Scientist: The target is a lysozyme from Sphingomonadaceae.

Target sequence: MAASKKTLAGVLGSAALAALTMAGLTSWEGKRNVAYRDIVGIVTACRGTTKGVEMGRVYTDAQCDAMDSASAIEHAEGVRRCTPALTGNQLVAAVLLTYNIGVGRVGGGGYCGSTAARRFNAGDLRGGCEAFRLWNRAGGRVVQGLVNRREYERRLCLTGL

Starting minibinder: MSPRERLRAFIRRYRERYRAALEALDRRSYADLSPSVQRQAEALYRDYLRARGYDPDDVPDTAAFIFYNRVREALAEE

Here is the predicted structure of the unmutated complex.
Amino acid sequence: MAASKKTLAGVLGSAALAALTMAGLTSWEGKRNVAYRDIVGIVTACRGTTKGVEMGRVYTDAQCDAMDSASAIEHAEGVRRCTPALTGNQLVAAVLLTYNIGVGRVGGGGYCGSTAARRFNAGDLRGGCEAFRLWNRAGGRVVQGLVNRREYERRLCLTGL
Amino acid sequence: MSPRERLRAFIRRYRERYRAALEALDRRSYADLSPSVQRQAEALYRDYLRARGYDPDDVPDTAAFIFYNRVREALAEE
């Protein structure tokens, strides 16, 4: 089945969209080639990969690129499950948002339960893009780094609308 | 005890105290929560950080989404 072997370009619909996604992750996600423990102690490397990551390992840039691409595919698949009609720049922007806030599930938290996802599913693309701004808080406070990232993602989302 | 088991144990210990936040994190997006429920979620996160030996004031606020996602994963496993 085609789904058993996936590329980011295939999931997003073009190599240009895949490149745009990876450029966004490069801009907004930290990278650590040395395995580390995240805030809850889960072993992590590169731009947030946890699957198959071993403490004490140092990953090359080429290994991180492959791991980051695989993680982007997983997030893109999650976005497509929750907002199946989303394409183009809106899909890319939603993937970048979701990489930060988590996929979640329909009827639950994360992207899938977000106002953005609901608006996209209702056909309100601009309203969905604008709802990215709601994700500018952590710990009950507005965080400037999130404001900046959300503005990047929102502007990308609005591009071509 | 694995990191995931440690988190599950923490959730069990604090379930009643943080019931509203835990139910909300599982069922709704963080951005859609009322300010009161968001503050309760922050309190849960800060208690977890203290339990792990962190000073909550020295941990970046943006790490909270990692914690909330791990909580959501743990609740889904129950």

All structures and outcomes here are computed, with none measured experimentally.

What does N69F do in the binder's third helix?

Colleague: The calculation disfavors it. N69 hydrogen-bonds to the backbone of target I101, whereas phenylalanine can only rest against I101 and G102. Binder R72 takes over the bond, but the site apparently suits a smaller, polar residue.

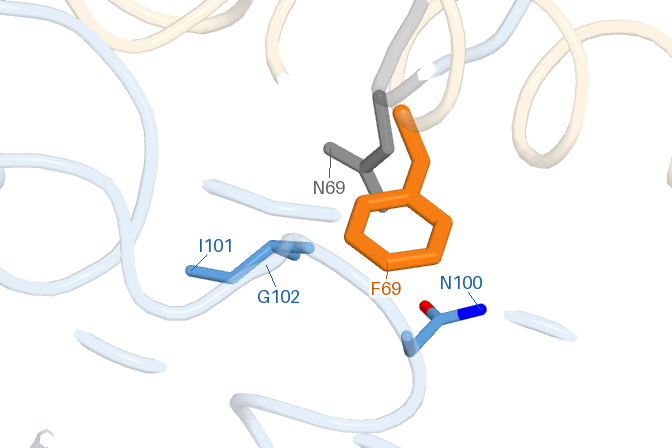
N69F near target N100, I101 and G102, with the old side chain gray, the new one orange and target residues blue. These views use one predicted model apiece and draw its polar contacts as dashes; the description keeps to bonds found in a majority of the models.

Scientist: And its neighbor, Y68K?

Colleague: Also disfavored. Tyrosine only grazes target G139, and lysine makes no lasting contact. Binder D26 and S29 lose hydrogen bonds elsewhere, so the ring may help hold the binder in shape.

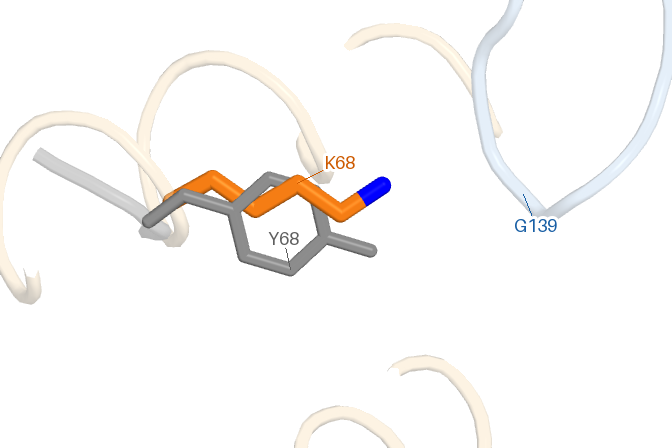
Y68K beside target G139.

Scientist: What about P3D, in the first helix?

Colleague: That candidate is disfavored. Aspartate keeps proline's contacts with target G41 and I42 and adds a salt bridge to R37. However, binder R4, S29 and D32 give up contacts, which may outweigh the new charge pair.

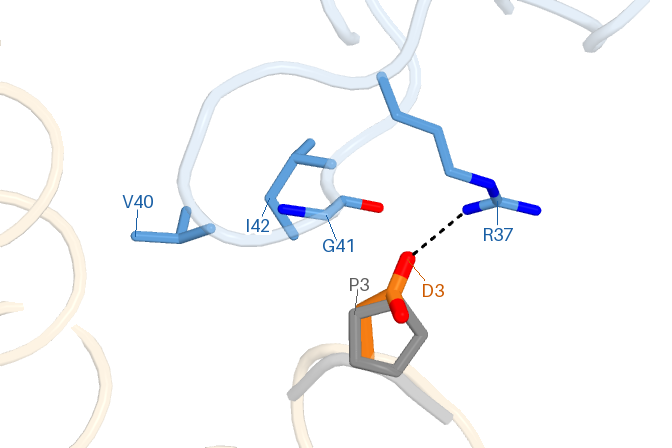
P3D with target R37, V40, G41 and I42.

Scientist: In the second helix, Y48I?

Colleague: The calculation goes against it. Tyrosine lies on target V40, and the shorter isoleucine loses that contact. Binder I66 also comes away from target D38 and I39.

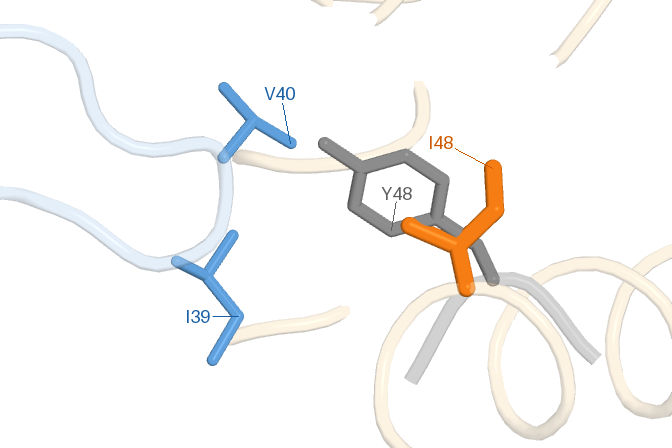
Y48I near target I39 and V40.

Scientist: How does D26Q fare, back in the first helix?

Colleague: It is about level with the reference, so D26 stays. Neutral glutamine gives up the salt bridge to target R105 and the backbone bonds to R105 and G109. Either these matter little, or new contacts from binder E42 and F65 compensate.

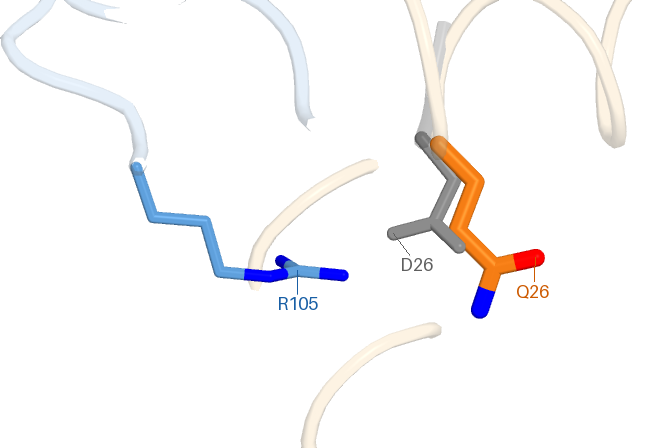
D26Q beside target R105.

Scientist: And Y48S?

Colleague: It comes out disfavored. Serine also loses touch with target V40, although binder R52 now lies against it. Both replacements suggest that this position benefits from tyrosine's long aromatic side chain.

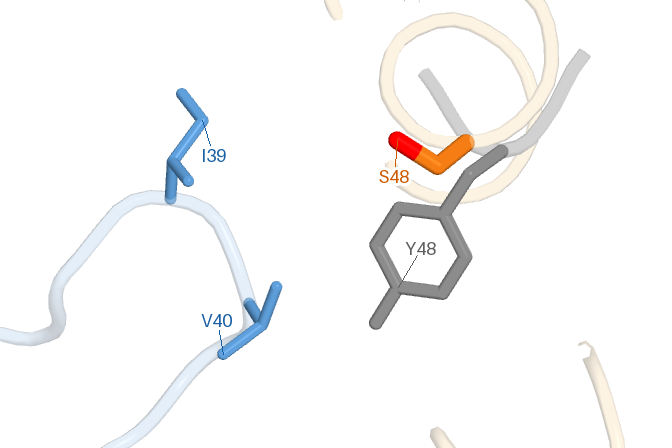
Y48S near target I39 and V40.

Scientist: What happens with R27D/R52F?

Colleague: The calculation has no real preference, and neither change is kept. In the first helix, position 27 goes from brushing the target's glycine loop to a backbone bond with G108. In the second, phenylalanine loses arginine's hydrogen bond to the target V40 backbone. The effects could cancel, or both could be small.

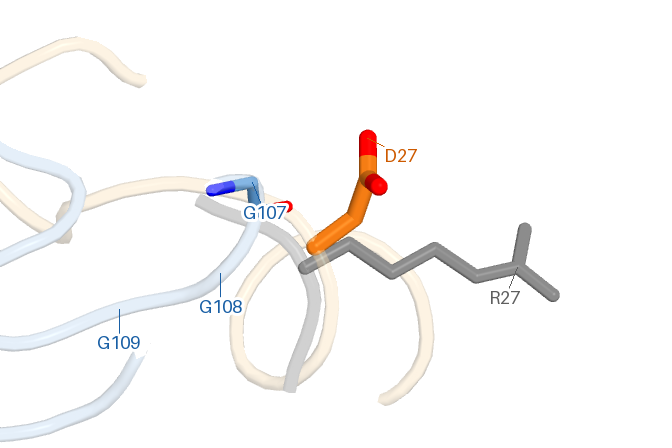
R27D with target G107, G108 and G109.

Scientist: Now A31I, in the loop after the first helix?

Colleague: This change is disfavored. Isoleucine touches target L134 and W135 just as alanine does, while binder N69 loses its bond to target I101. The branched side chain may shift how the binder sits.

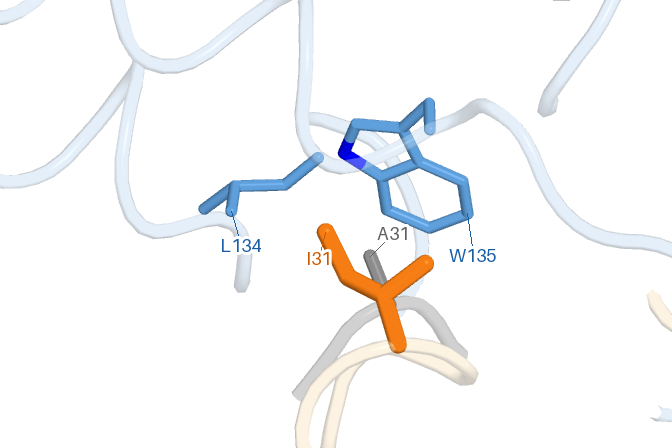
A31I against target L134 and W135.

Scientist: And T62D, in the third helix?

Colleague: The calculation favors it, and it becomes the reference. Threonine has no stable contact, but aspartate hydrogen-bonds to target N100, whose amide can donate to a carboxylate. Binder F65 also settles against N100, and E42 and Y54 gain bonds to the target backbone, though D26 loses one. The added polar anchor plausibly drives the gain.

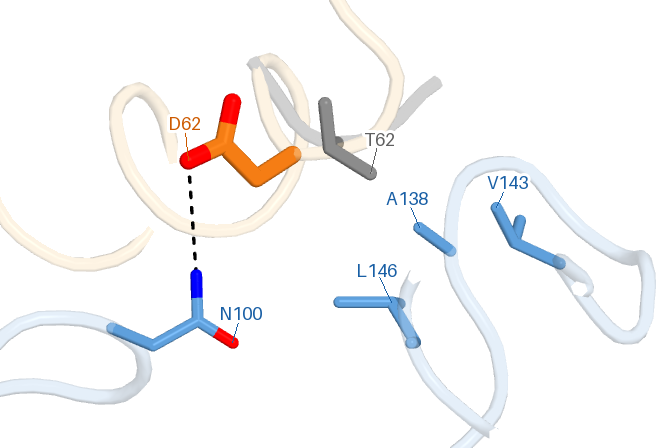
T62D among target N100, A138, V143 and L146.

Scientist: With D62 in place, what about I66N, a turn along?

Colleague: It is disfavored. Asparagine still touches target D38 and I39 and even adds a hydrogen bond to D38. That probably fails to repay putting a polar amide against the greasy I39. Binder E42 also loses its bond to target G140.

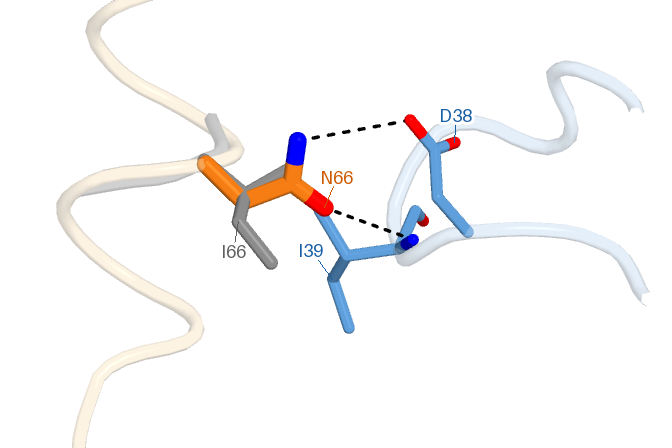
I66N beside target D38 and I39.

Scientist: How about E42N/R70W, in the second and third helices?

Colleague: The pair is favored, and both changes enter the reference. Asparagine keeps glutamate's contact with target G139 and its bond to the G140 backbone. Tryptophan replaces arginine's salt bridge to target D38 with a hydrogen bond and still covers V40 and I42, while binder L7 now reaches V40. A broad ring may suit that hydrophobic surface, but neither change can be credited alone.

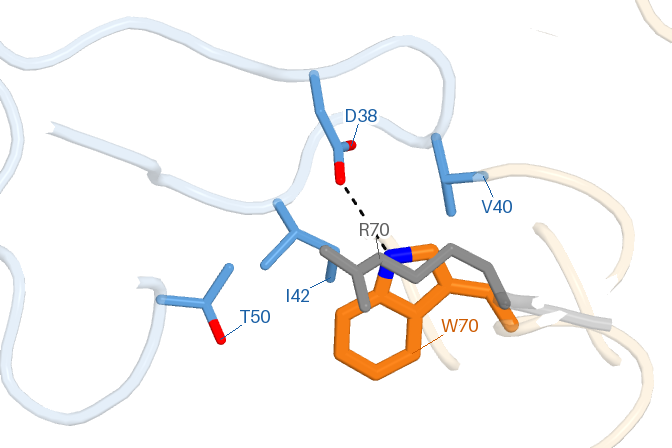
R70W with target D38, V40, I42 and T50.

Scientist: What does Y48K do to this reference?

Colleague: The calculation strongly disfavors it. Tyrosine here hydrogen-bonds to the backbone of target I39, and with lysine no reliable binding arrangement is predicted. Like isoleucine and serine, lysine lacks the ring, and its charge may be an added burden near hydrophobic residues.

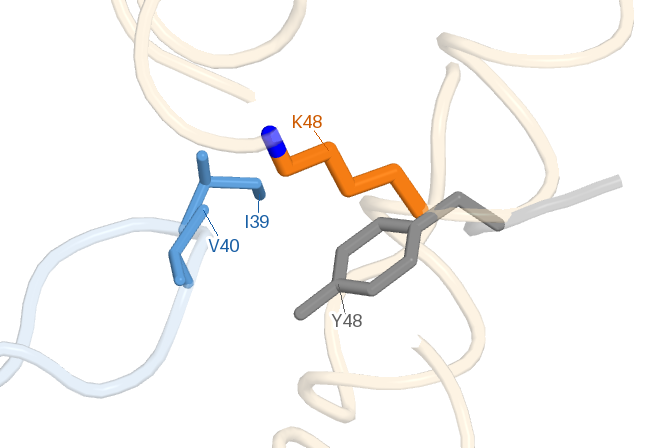
Y48K, laid onto the earlier design's pose, near target I39 and V40.

Scientist: And L25M/R28Q, around the end of the first helix?

Colleague: Together they are disfavored. Before and after, position 25 only skims target G109, and position 28 skims G108 and G109. Binder D32 and R46 lose contacts elsewhere, but the local contacts don't explain the result.

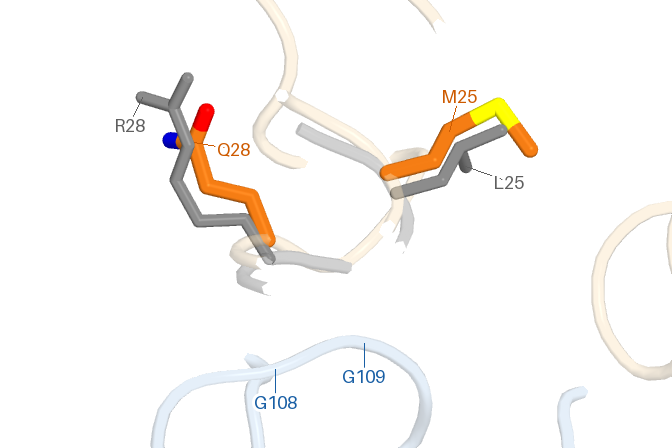
L25M/R28Q beside target G108 and G109.

Scientist: Back in the loop, A31P?

Colleague: Proline is favored and joins the reference. It sits on target L134 and W135 as alanine does, and binder S29 and D32 actually lose contacts around target S114 and T115. Its compact ring may stiffen the loop in a useful shape, which isoleucine's extra bulk would not do.

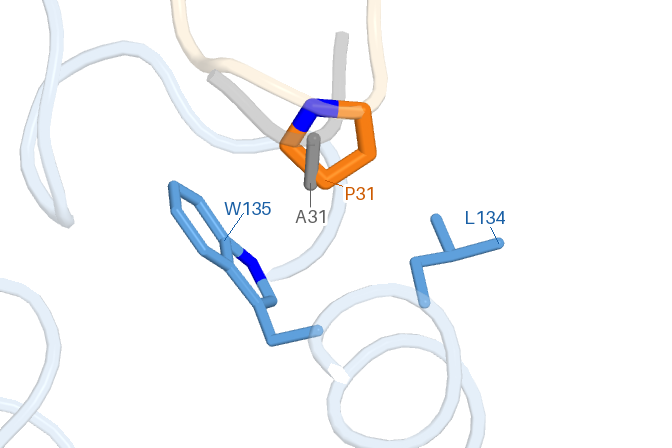
A31P against target L134 and W135.

Scientist: What about F67K, in the third helix?

Colleague: It is heavily disfavored. Phenylalanine has only slight contact with target I39 and V40, yet with lysine the complex can't be modelled confidently. The ring may support the binder's own core, where a charge would be costly.

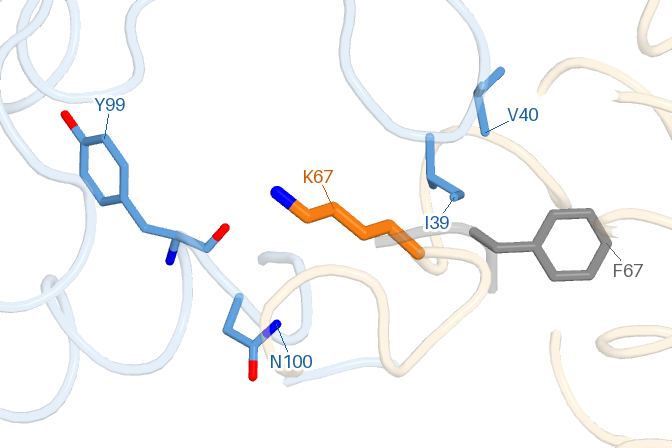
F67K, laid onto the earlier design's pose, near target I39, V40, Y99 and N100.

Scientist: And R4E/L49I, in the first and second helices?

Colleague: The calculation disfavors this candidate by a wide margin. In the reference, R4 just brushes target I42 and L49 presses on target I39, but the variant yields no dependable pose. Altered packing around I39 or the charge reversal could be responsible, and the two can't be separated.

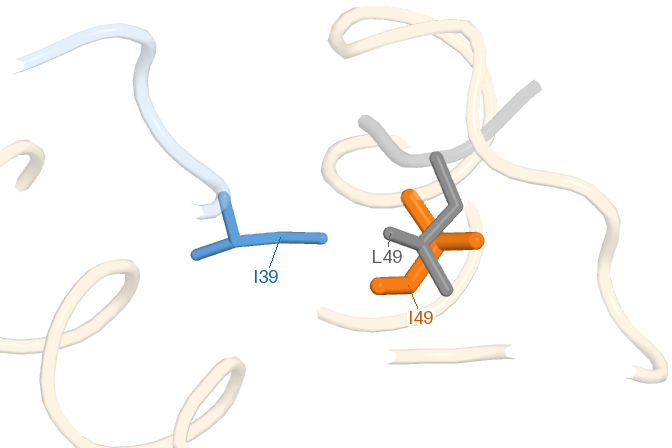
L49I, laid onto the earlier design's pose, beside target I39.

Scientist: What does W70Y give?

Colleague: The calculation is essentially indifferent, so tryptophan stays. Tyrosine likewise hydrogen-bonds to target D38 and covers V40 and I42, suggesting that either aromatic donor can serve.

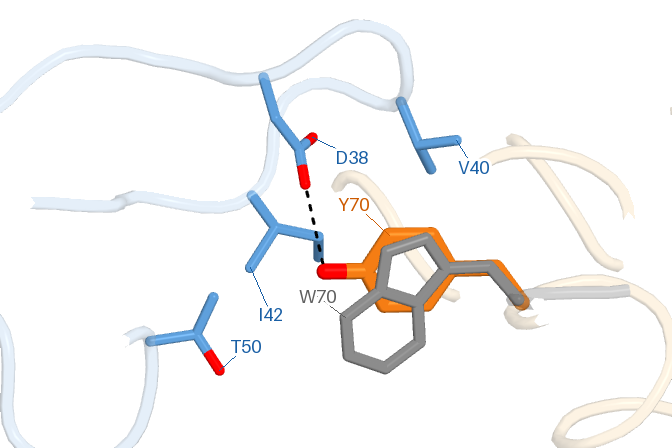
W70Y with target D38, V40, I42 and T50.

Scientist: Which design comes out best overall?

Colleague: The one carrying A31P/E42N/T62D/R70W. The calculation favors it strongly over the start, and its interface is predicted with confidence.

Final sequence: MSPRERLRAFIRRYRERYRAALEALDRRSYPDLSPSVQRQANALYRDYLRARGYDPDDVPDDAAFIFYNWVREALAEE

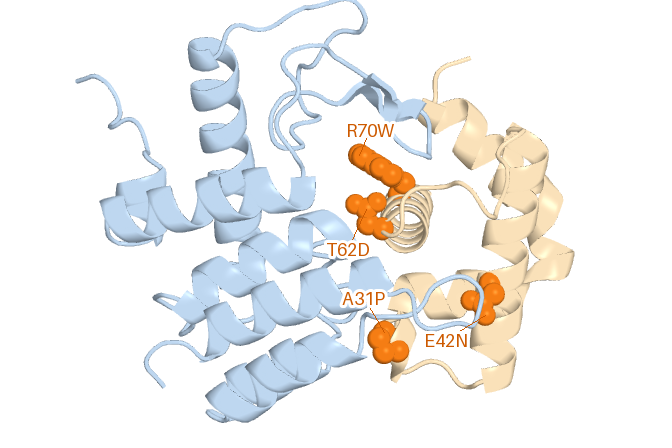
The final complex, with the target pale blue, the binder pale orange and side chains that differ from the start as orange spheres.

Scientist: So what does this target want from a binder?

Colleague: The predictions favor hydrophobic cover for target I39, V40 and I42. Binder L49, Y54, V59 and I66 gather around I39, while an aromatic hydrogen-bond donor at 70 covers the other two and bonds to target D38. Binder F65 lies against target N100, I101, W135 and L146, and a compact proline at 31 meets L134 and W135.

Among the polar positions, they favor aspartate at binder 62. In the final model it forms a backbone bond to target N100 and a salt bridge with R149, despite the nearby negative charge of target E29. Binder S29 bonds to the target's loop backbone and D32 pairs with target R118, whereas D26's salt bridge to target R105 appears dispensable.

They argue against removing the binder's rings at 48, 67 and 68, even where direct contact is slight, and against phenylalanine at 69 or isoleucine at 31. They also discourage giving up binder P3 or I66 for an extra polar contact.